Designing a minibinder against dihydrofolate reductase

The target is dihydrofolate reductase: MLALIVAVAHNRVIGKDNTLIWHLPNDLKFFKEKTTGHVIIMGRKTFESLPFLLPNREHWVITRDKGFDAPEGVKIFHSPEAASEAARVLDAAYVIGGAQVYEAFLPYVDTMYITEVDHEFEGDAFFPEFSEEAFTIESVVDGVVDEKNTYPHRFVTYRRKASK

The starting minibinder is: SRRRELARRLAEAVLRFLRSEDPRVRRESREAIYRLLEELIEEGVDVEKAGQEFLRRLRERLRREDPELYRRFMRNLRRLKEIFRFAVMEHQ

A model of the two together, with the target as the first chain:
Amino acid sequence: MLALIVAVAHNRVIGKDNTLIWHLPNDLKFFKEKTTGHVIIMGRKTFESLPFLLPNREHWVITRDKGFDAPEGVKIFHSPEAASEAARVLDAAYVIGGAQVYEAFLPYVDTMYITEVDHEFEGDAFFPEFSEEAFTIESVVDGVVDEKNTYPHRFVTYRRKASK
Amino acid sequence: SRRRELARRLAEAVLRFLRSEDPRVRRESREAIYRLLEELIEEGVDVEKAGQEFLRRLRERLRREDPELYRRFMRNLRRLKEIFRFAVMEHQ
């Protein structure tokens, strides 16, 4: 399974200055639960924006920069096609951003885990348009709103339709 | 104590992160911060609460003693809070 995972504001914002712009612990927990034990695929700017190397996940970085200096254990790919092919033999791999990498991987993902945050945020990065007809909604799970999770949110799973 | 030693090393790692413009040094400093936070959690420290207090005290100290580093702290405060939040989440 090759998936993307993303939290998207009501106005389609996904980030500002390559960082998260809202605090939503339920979404961080969902992200950790989905990605732990698996490969995470990202662009260079997203990699450099990580707080630290995320434990128990293998980091794959998509970049055309052949001089990119990455820590030991980080795998570098020079095209989305190469990474998608390498991911074919895995149980799961998760594309985690940024916006250009999401767009480049849309033709290859069979699953989208989209957290819809029902709030508008100022930002400079947006989730790309995609063909909604190419996917079915497999599930919708409402997130619990509480003192620490103040934005209404829901976890939507999209599955790519089988070709006919 | 071990907690006090870990807290001192955490302060040093945060200051290294704030002082450097080198992406490699900044990344290495963030990794050191994470490992120290993980050790503090294992020692029974409530890093969510203690981390907020640590950042508040550091902000006040830098504002008085080092205006240039204070400006760097303020530019990076959101980033430092993110590191603490992720460290707590990843330990759970």

Nothing here is measured; every structure and outcome is a computed prediction.

Round 1 applies R79K+F86H+M89N+E90A to the binder's fourth helix. Arg79 hydrogen-bonds to the target backbone from Glu48 to Leu50, and Phe86 sits among target Leu20, Leu28, Pro51, Phe52 and Leu54. Met89 rests on target Leu28 and Lys29, while Glu90 forms a salt bridge with target Arg57. When these mutations are applied, binding is predicted to weaken greatly, and the starting design remains the current lead. No reliable bound arrangement emerges. Giving up both hydrophobic surface and a charge pair is a plausible cause.

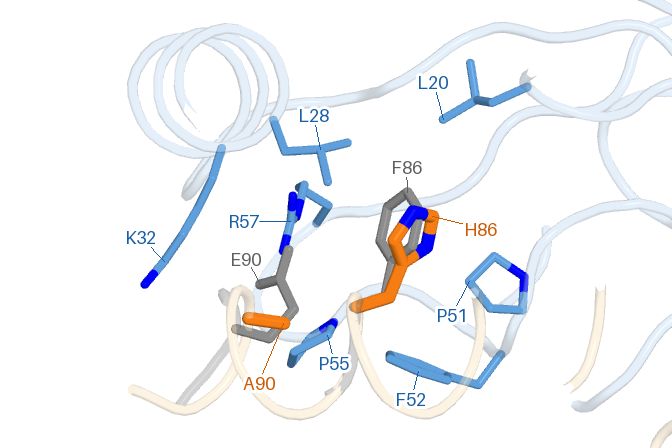
F86H+E90A overlaid on the earlier pose, with old side chains gray, new ones orange, and target residues including Leu28, Phe52 and Arg57 blue. Dashes in these pictures mark polar contacts in a single prediction; the text follows the consensus of the predictions, so the two can differ.

Round 2 tries E31S in the binder's second helix, where Glu31 lies against target Phe52 and Leu53 and hydrogen-bonds to the latter's backbone. Predicted binding stays put, and the mutation is not kept. Serine only grazes those residues, suggesting that the glutamate's contacts contribute little.

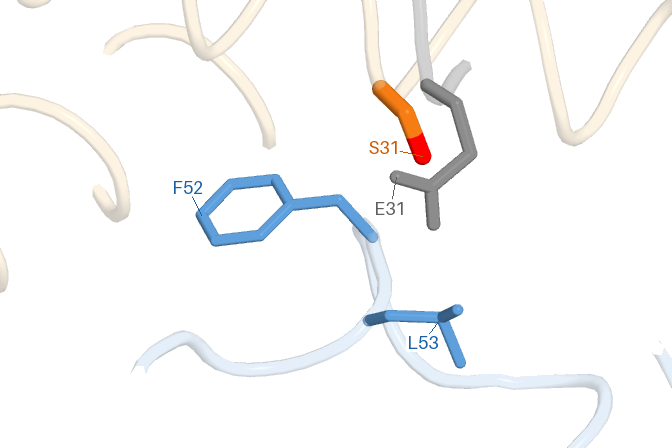
E31S beside target Phe52 and Leu53.

Round 3 tests R30L+E48L. Arg30, in the binder's second helix, touches target Pro51 and hydrogen-bonds to the backbone of Leu50 and Pro51. The binder's own Glu48, in its third helix, brushes target Lys148. There is reason to expect much weaker binding, and the pair is dropped. The binder cannot be placed with confidence, perhaps because a leucine side chain offers backbone carbonyls no hydrogen bond.

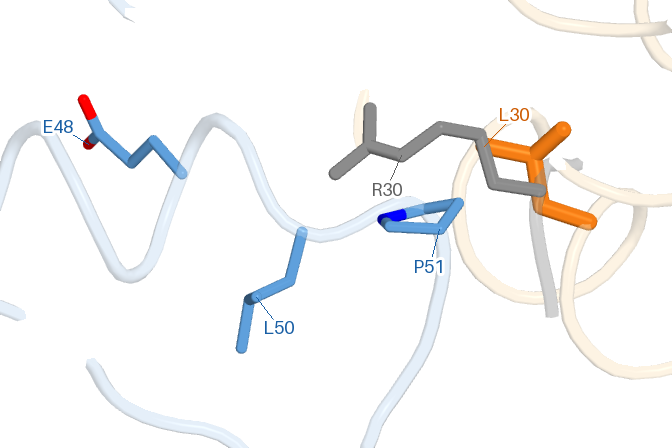
R30L beside target Glu48, Leu50 and Pro51.

Round 4 introduces M89I. Binder Met89 contacts target Leu28 and Lys29, and its backbone hydrogen-bonds to target Lys32. The mutation is predicted to be favorable for binding, and this design becomes the current lead. Isoleucine keeps those interactions and adds packing against target Pro25 and Lys32, so its branched shape probably fits this helical surface better. Nearby, binder Arg78 settles against target Thr19, and binder Glu82 gains a hydrogen bond to the backbone of target Leu20.

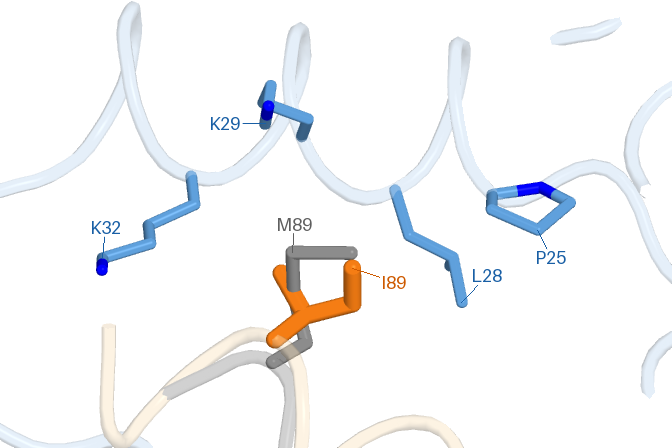
M89I among target Pro25, Leu28, Lys29 and Lys32.

Round 5 makes E31D, shortening the binder side chain that meets target Phe52 and Leu53. As a result, computed affinity holds, and the current lead is unchanged. Aspartate retains the hydrogen bond but loses the packing. Shifts elsewhere, including a salt bridge from binder Arg24 to target Asp69, may compensate.

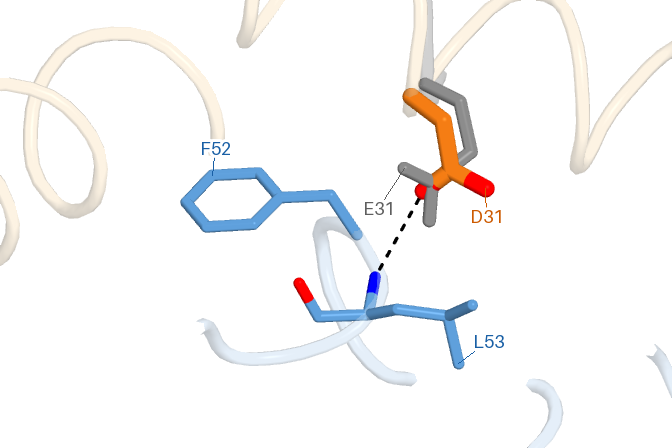
E31D beside target Phe52 and Leu53.

Round 6 applies R78I+F86I to the fourth helix. Binder Arg78 touches target Thr19, while Phe86 occupies the target's hydrophobic cluster. With both applied, binding is expected to persist about unchanged, and neither is kept. Ile78 makes no lasting contact, and Ile86 holds target Pro51 and Phe52 but loses the leucines. The contacts do not explain why this costs so little.

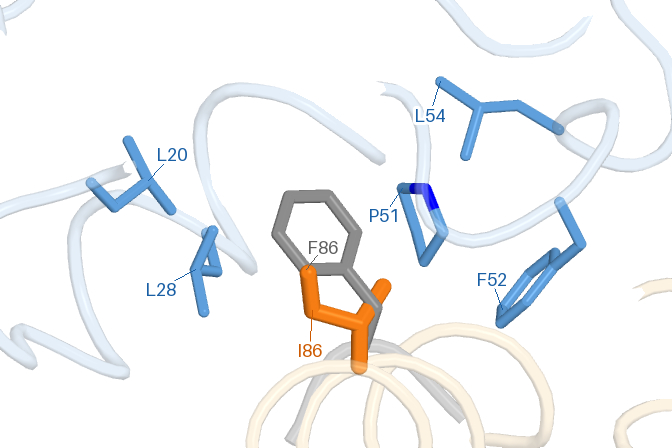
F86I among target Leu20, Leu28, Pro51, Phe52 and Leu54.

Round 7 tries R30F, replacing the binder arginine that hydrogen-bonds to target Leu50 and Pro51. Predicted binding goes down sharply, and the mutation is discarded. No dependable pose is found. This single change suggests that the exposed backbone of the target loop needs a polar partner, which a phenyl ring cannot be.

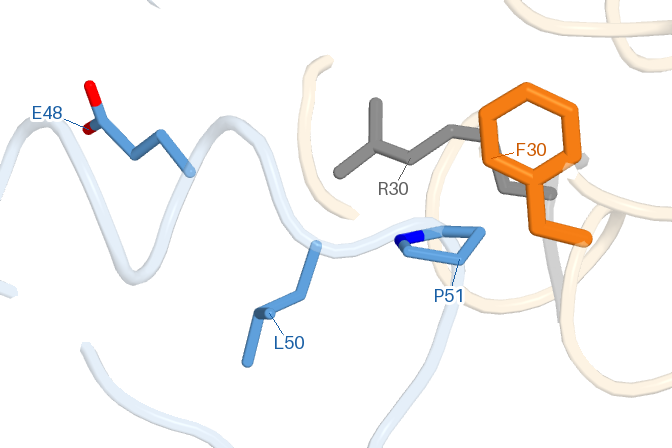
R30F beside target Glu48, Leu50 and Pro51.

Round 8 combines E48D+R78F+I83W+I89Y. In the current lead, Glu48 pairs with target Lys148, Arg78 touches target Thr19, Ile83 rests on target Pro51 and Phe52, and Ile89 covers the target helix around Leu28. There is reason to expect far weaker binding, so the set is rejected. The modelled complex is uncertain. Three new aromatic side chains may crowd the fourth helix's binding face, though none can be blamed individually.

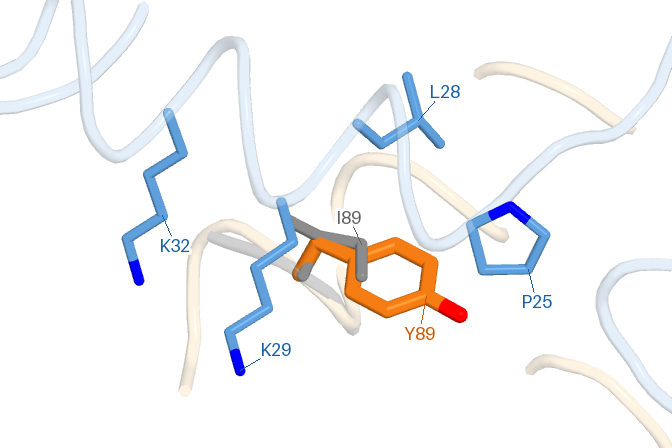
I89Y with target Pro25, Leu28, Lys29 and Lys32.

Round 9 tests R30K+R78Q, changing the binder arginines that meet the target at Leu50 and Pro51 and at Thr19, respectively. The pair is predicted to be favorable for binding and joins the current lead. Lys30 hydrogen-bonds to the backbone of target Glu48 and Leu50 while still touching Pro51, and Gln78 stays against target Thr19. Binder Arg79 moves from target Ser49 to Asp17 and Thr19. Lysine plausibly suits the loop as another long, positive hydrogen-bond donor, but either mutation could supply the gain.

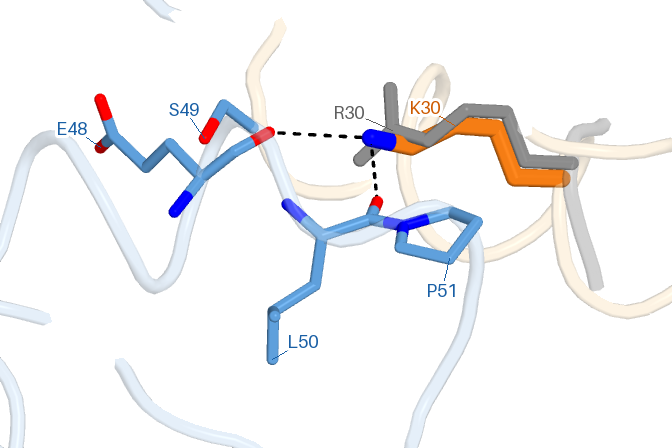
R30K beside target Glu48, Ser49, Leu50 and Pro51.

Round 10 introduces V14I+D22S+Y34K+E82Q. Binder Val14, in the first helix, and Asp22, in a loop, have no stable target contact. Tyr34, in the second helix, lies on target Phe52 and Pro55, while Glu82, in the fourth, meets target Thr19 and the Leu20 backbone. As a result of these mutations, predicted affinity increases, and all are carried forward. Ile14 and Ser22 remain out of contact, Lys34 keeps only target Phe52, and Gln82 keeps only the backbone hydrogen bond. These reduced contacts leave the gain unexplained.

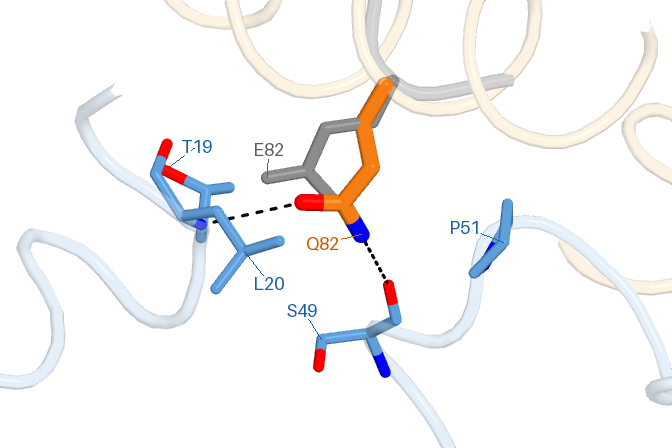
E82Q with target Thr19, Leu20, Ser49 and Pro51.

Round 11 tries E31Y, where binder Glu31 touches target Phe52 and hydrogen-bonds to the Leu53 backbone. When it is applied, binding is expected to weaken, so glutamate stays. Tyrosine finds no steady contact. Since serine and aspartate are tolerated here, the ring's bulk is a likelier problem than the lost charge.

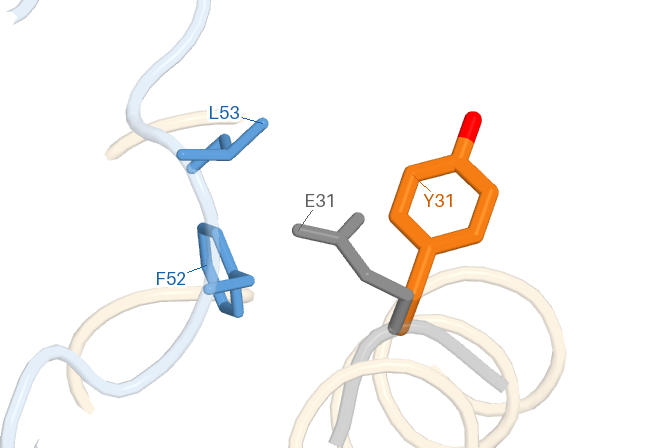
E31Y beside target Phe52 and Leu53.

Round 12 applies R24E+R85L+I89P+Q92L. Binder Arg24, in the second helix, skims target Asp69, and Arg85, in the fourth, hydrogen-bonds to target His23. Ile89 lies along the target helix, and both it and the terminal Gln92 offer backbone hydrogen bonds to target Lys32. Predicted binding goes down steeply, and the set is dropped. No trustworthy pose results. Proline may distort the end of the fourth helix, although its effect is not isolated.

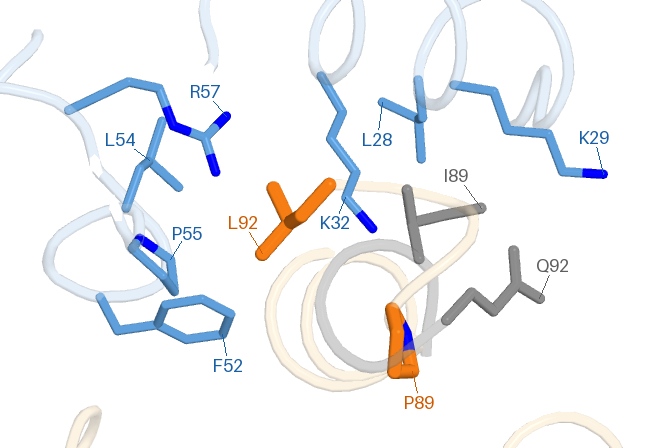
I89P+Q92L overlaid on the earlier pose, near target Leu28, Lys29, Lys32 and Arg57.

Round 13 tests R24K+R27G+E31D+R79H. Binder Arg24 grazes target Asp69, while neighboring Arg27 bonds to that residue's backbone and rests on target Phe47 and Pro71. Glu31 meets target Phe52 and Leu53, and Arg79 meets target Asp17 and Thr19. There is reason to expect weaker binding, and the current lead stands. Lys24 and Gly27 have no persistent contact, Asp31 scarcely reaches target Phe52, and His79 shifts to target Ser49. The shorter residues probably lack the reach to hold these loops.

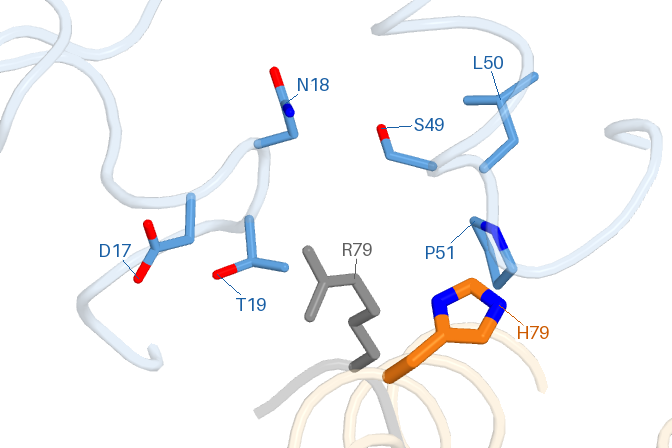
R79H with target Asp17, Thr19, Ser49 and Pro51.

Round 14 combines E31Q+R85Y+A87E+E90D. Binder Glu31 and Ala87 touch target Phe52, Arg85 engages target His23, and Glu90 lies across target Lys32, Phe52 and Pro55 to pair with Arg57. The combination is predicted to be strongly unfavorable for binding and is rejected. Gln31 and Glu87 still touch target Phe52, and Tyr85 spreads onto target Pro25 and Leu28, but Asp90 loses the salt bridge. That loss, or the new charge at position 87 beside a hydrophobic ring, may outweigh the added packing.

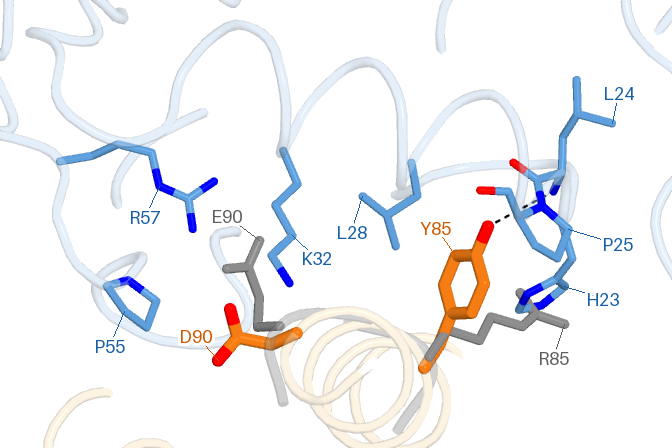
R85Y+E90D with target His23, Pro25, Lys32, Pro55 and Arg57.

Round 15 makes R24Q+K30T. Binder Arg24 lightly touches target Asp69, and Lys30 bonds to the backbone of target Glu48 and Leu50. As a result of the pair, computed affinity decreases greatly, and neither is kept. Gln24 has no stable contact, and Thr30 touches target Phe52 without the hydrogen bonds. Binder Arg27 and Glu31 also lose packing. Threonine is probably too short for the loop backbone, and new bonds there from binder Arg79 apparently do not compensate.

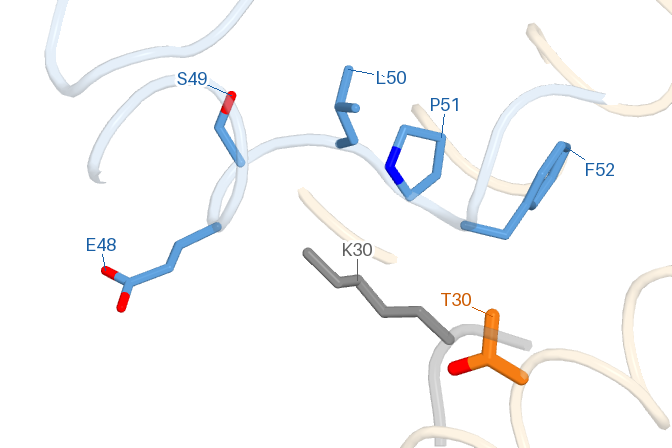
K30T beside target residues Glu48 through Phe52.

Round 16 tries I89F+E90N. Binder Ile89 rests on target Leu28, Lys29 and Lys32, and Glu90 pairs with target Arg57. With both applied, binding is predicted to weaken greatly, and the pair is set aside. Phe89 touches the same residues but loses its backbone hydrogen bond, while Asn90 makes only glancing contacts and no salt bridge. As in round 14, shortening position 90 is a plausible cause, though the larger ring may contribute.

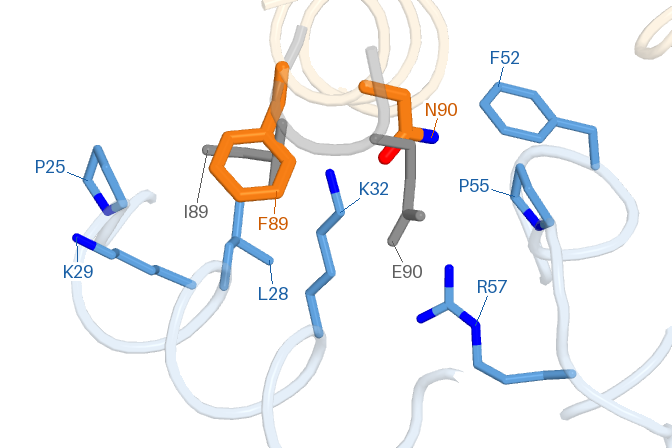
I89F+E90N with target Leu28, Lys29, Lys32, Phe52 and Arg57.

Round 17 tests E48D, at the binder glutamate that forms a salt bridge with target Lys148. Predicted binding stays put, and the current lead is retained. Aspartate makes the same bridge, presumably because the flexible lysine can accommodate a shorter partner.

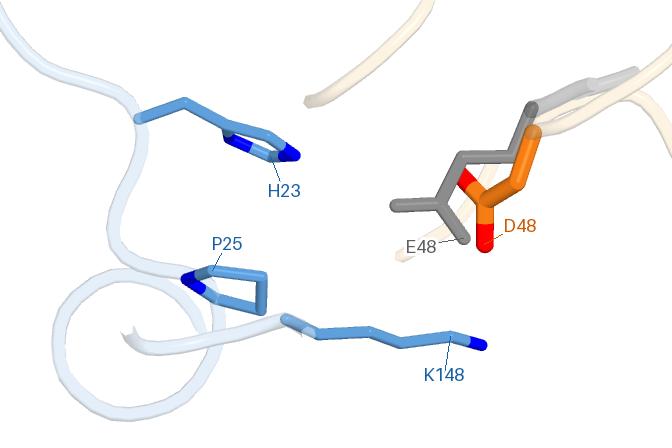
E48D with target His23, Pro25 and Lys148.

Round 18 applies Q78I+I83Y+F86V+E90Q. Binder Gln78 brushes target Thr19, Ile83 and Phe86 share target Pro51 and Phe52, and Glu90 pairs with target Arg57. There is reason to expect much weaker binding, and the set is discarded. Ile78 makes only faint contact, Tyr83 loses target Phe52, Val86 misses the target leucines, and Gln90 trades the salt bridge for a hydrogen bond. Poorer hydrophobic fit and the lost charge may act together.

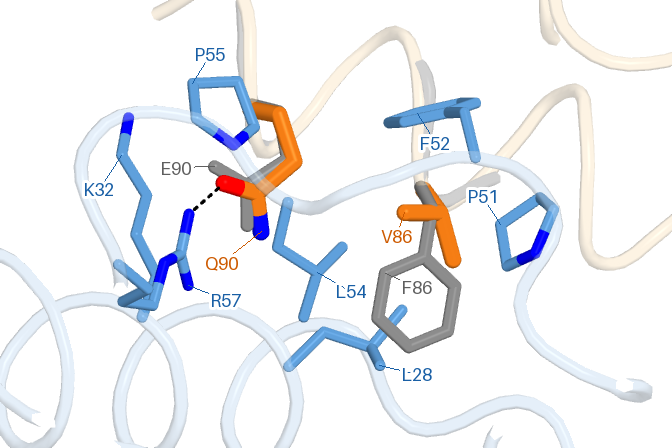
F86V+E90Q with target Leu28, Pro51, Phe52, Leu54 and Arg57.

The best design overall comes from round 10. It carries V14I+D22S+R30K+Y34K+R78Q+E82Q+M89I and is predicted to bind far better than the starting design, with a confidently modelled interface.

Its sequence is: SRRRELARRLAEAILRFLRSESPRVRRESKEAIKRLLEELIEEGVDVEKAGQEFLRRLRERLRREDPELYRRFMRNLQRLKQIFRFAVIEHQ

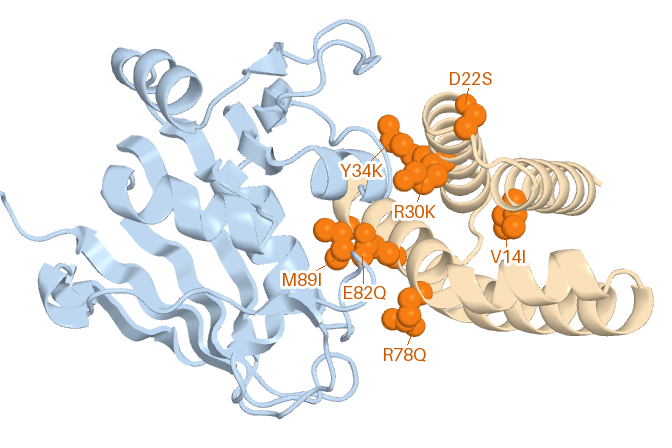
The final complex, with the target pale blue, the binder pale orange, and side chains that differ from the start as orange spheres.

Against this target, the predictions favor a binder whose second and fourth helices surround target Pro51 and Phe52, combining hydrophobic packing with long polar side chains. Binder Ile83, Phe86 and Ala87 form the hydrophobic center, although isoleucine at 86 is tolerated in one pairing. At binder position 89, isoleucine is preferred to methionine against the target helix. Position 30 calls for a long, positive hydrogen-bond donor, lysine or arginine, to reach the target backbone. Glutamate appears best at 90, opposite target Arg57, though every replacement there comes with other mutations. Binder Arg27, Arg79, Gln82 and Arg85 supply surrounding hydrogen bonds, and either acidic residue serves at binder position 48.

The predictions disfavor hydrophobic or short residues at binder position 30 and tyrosine at the otherwise tolerant position 31. Less certainly, because the evidence comes from combined mutations, they also argue against aromatic rings at 83 or 89, proline at 89, a charge at 87, and shortening or neutralizing Glu90.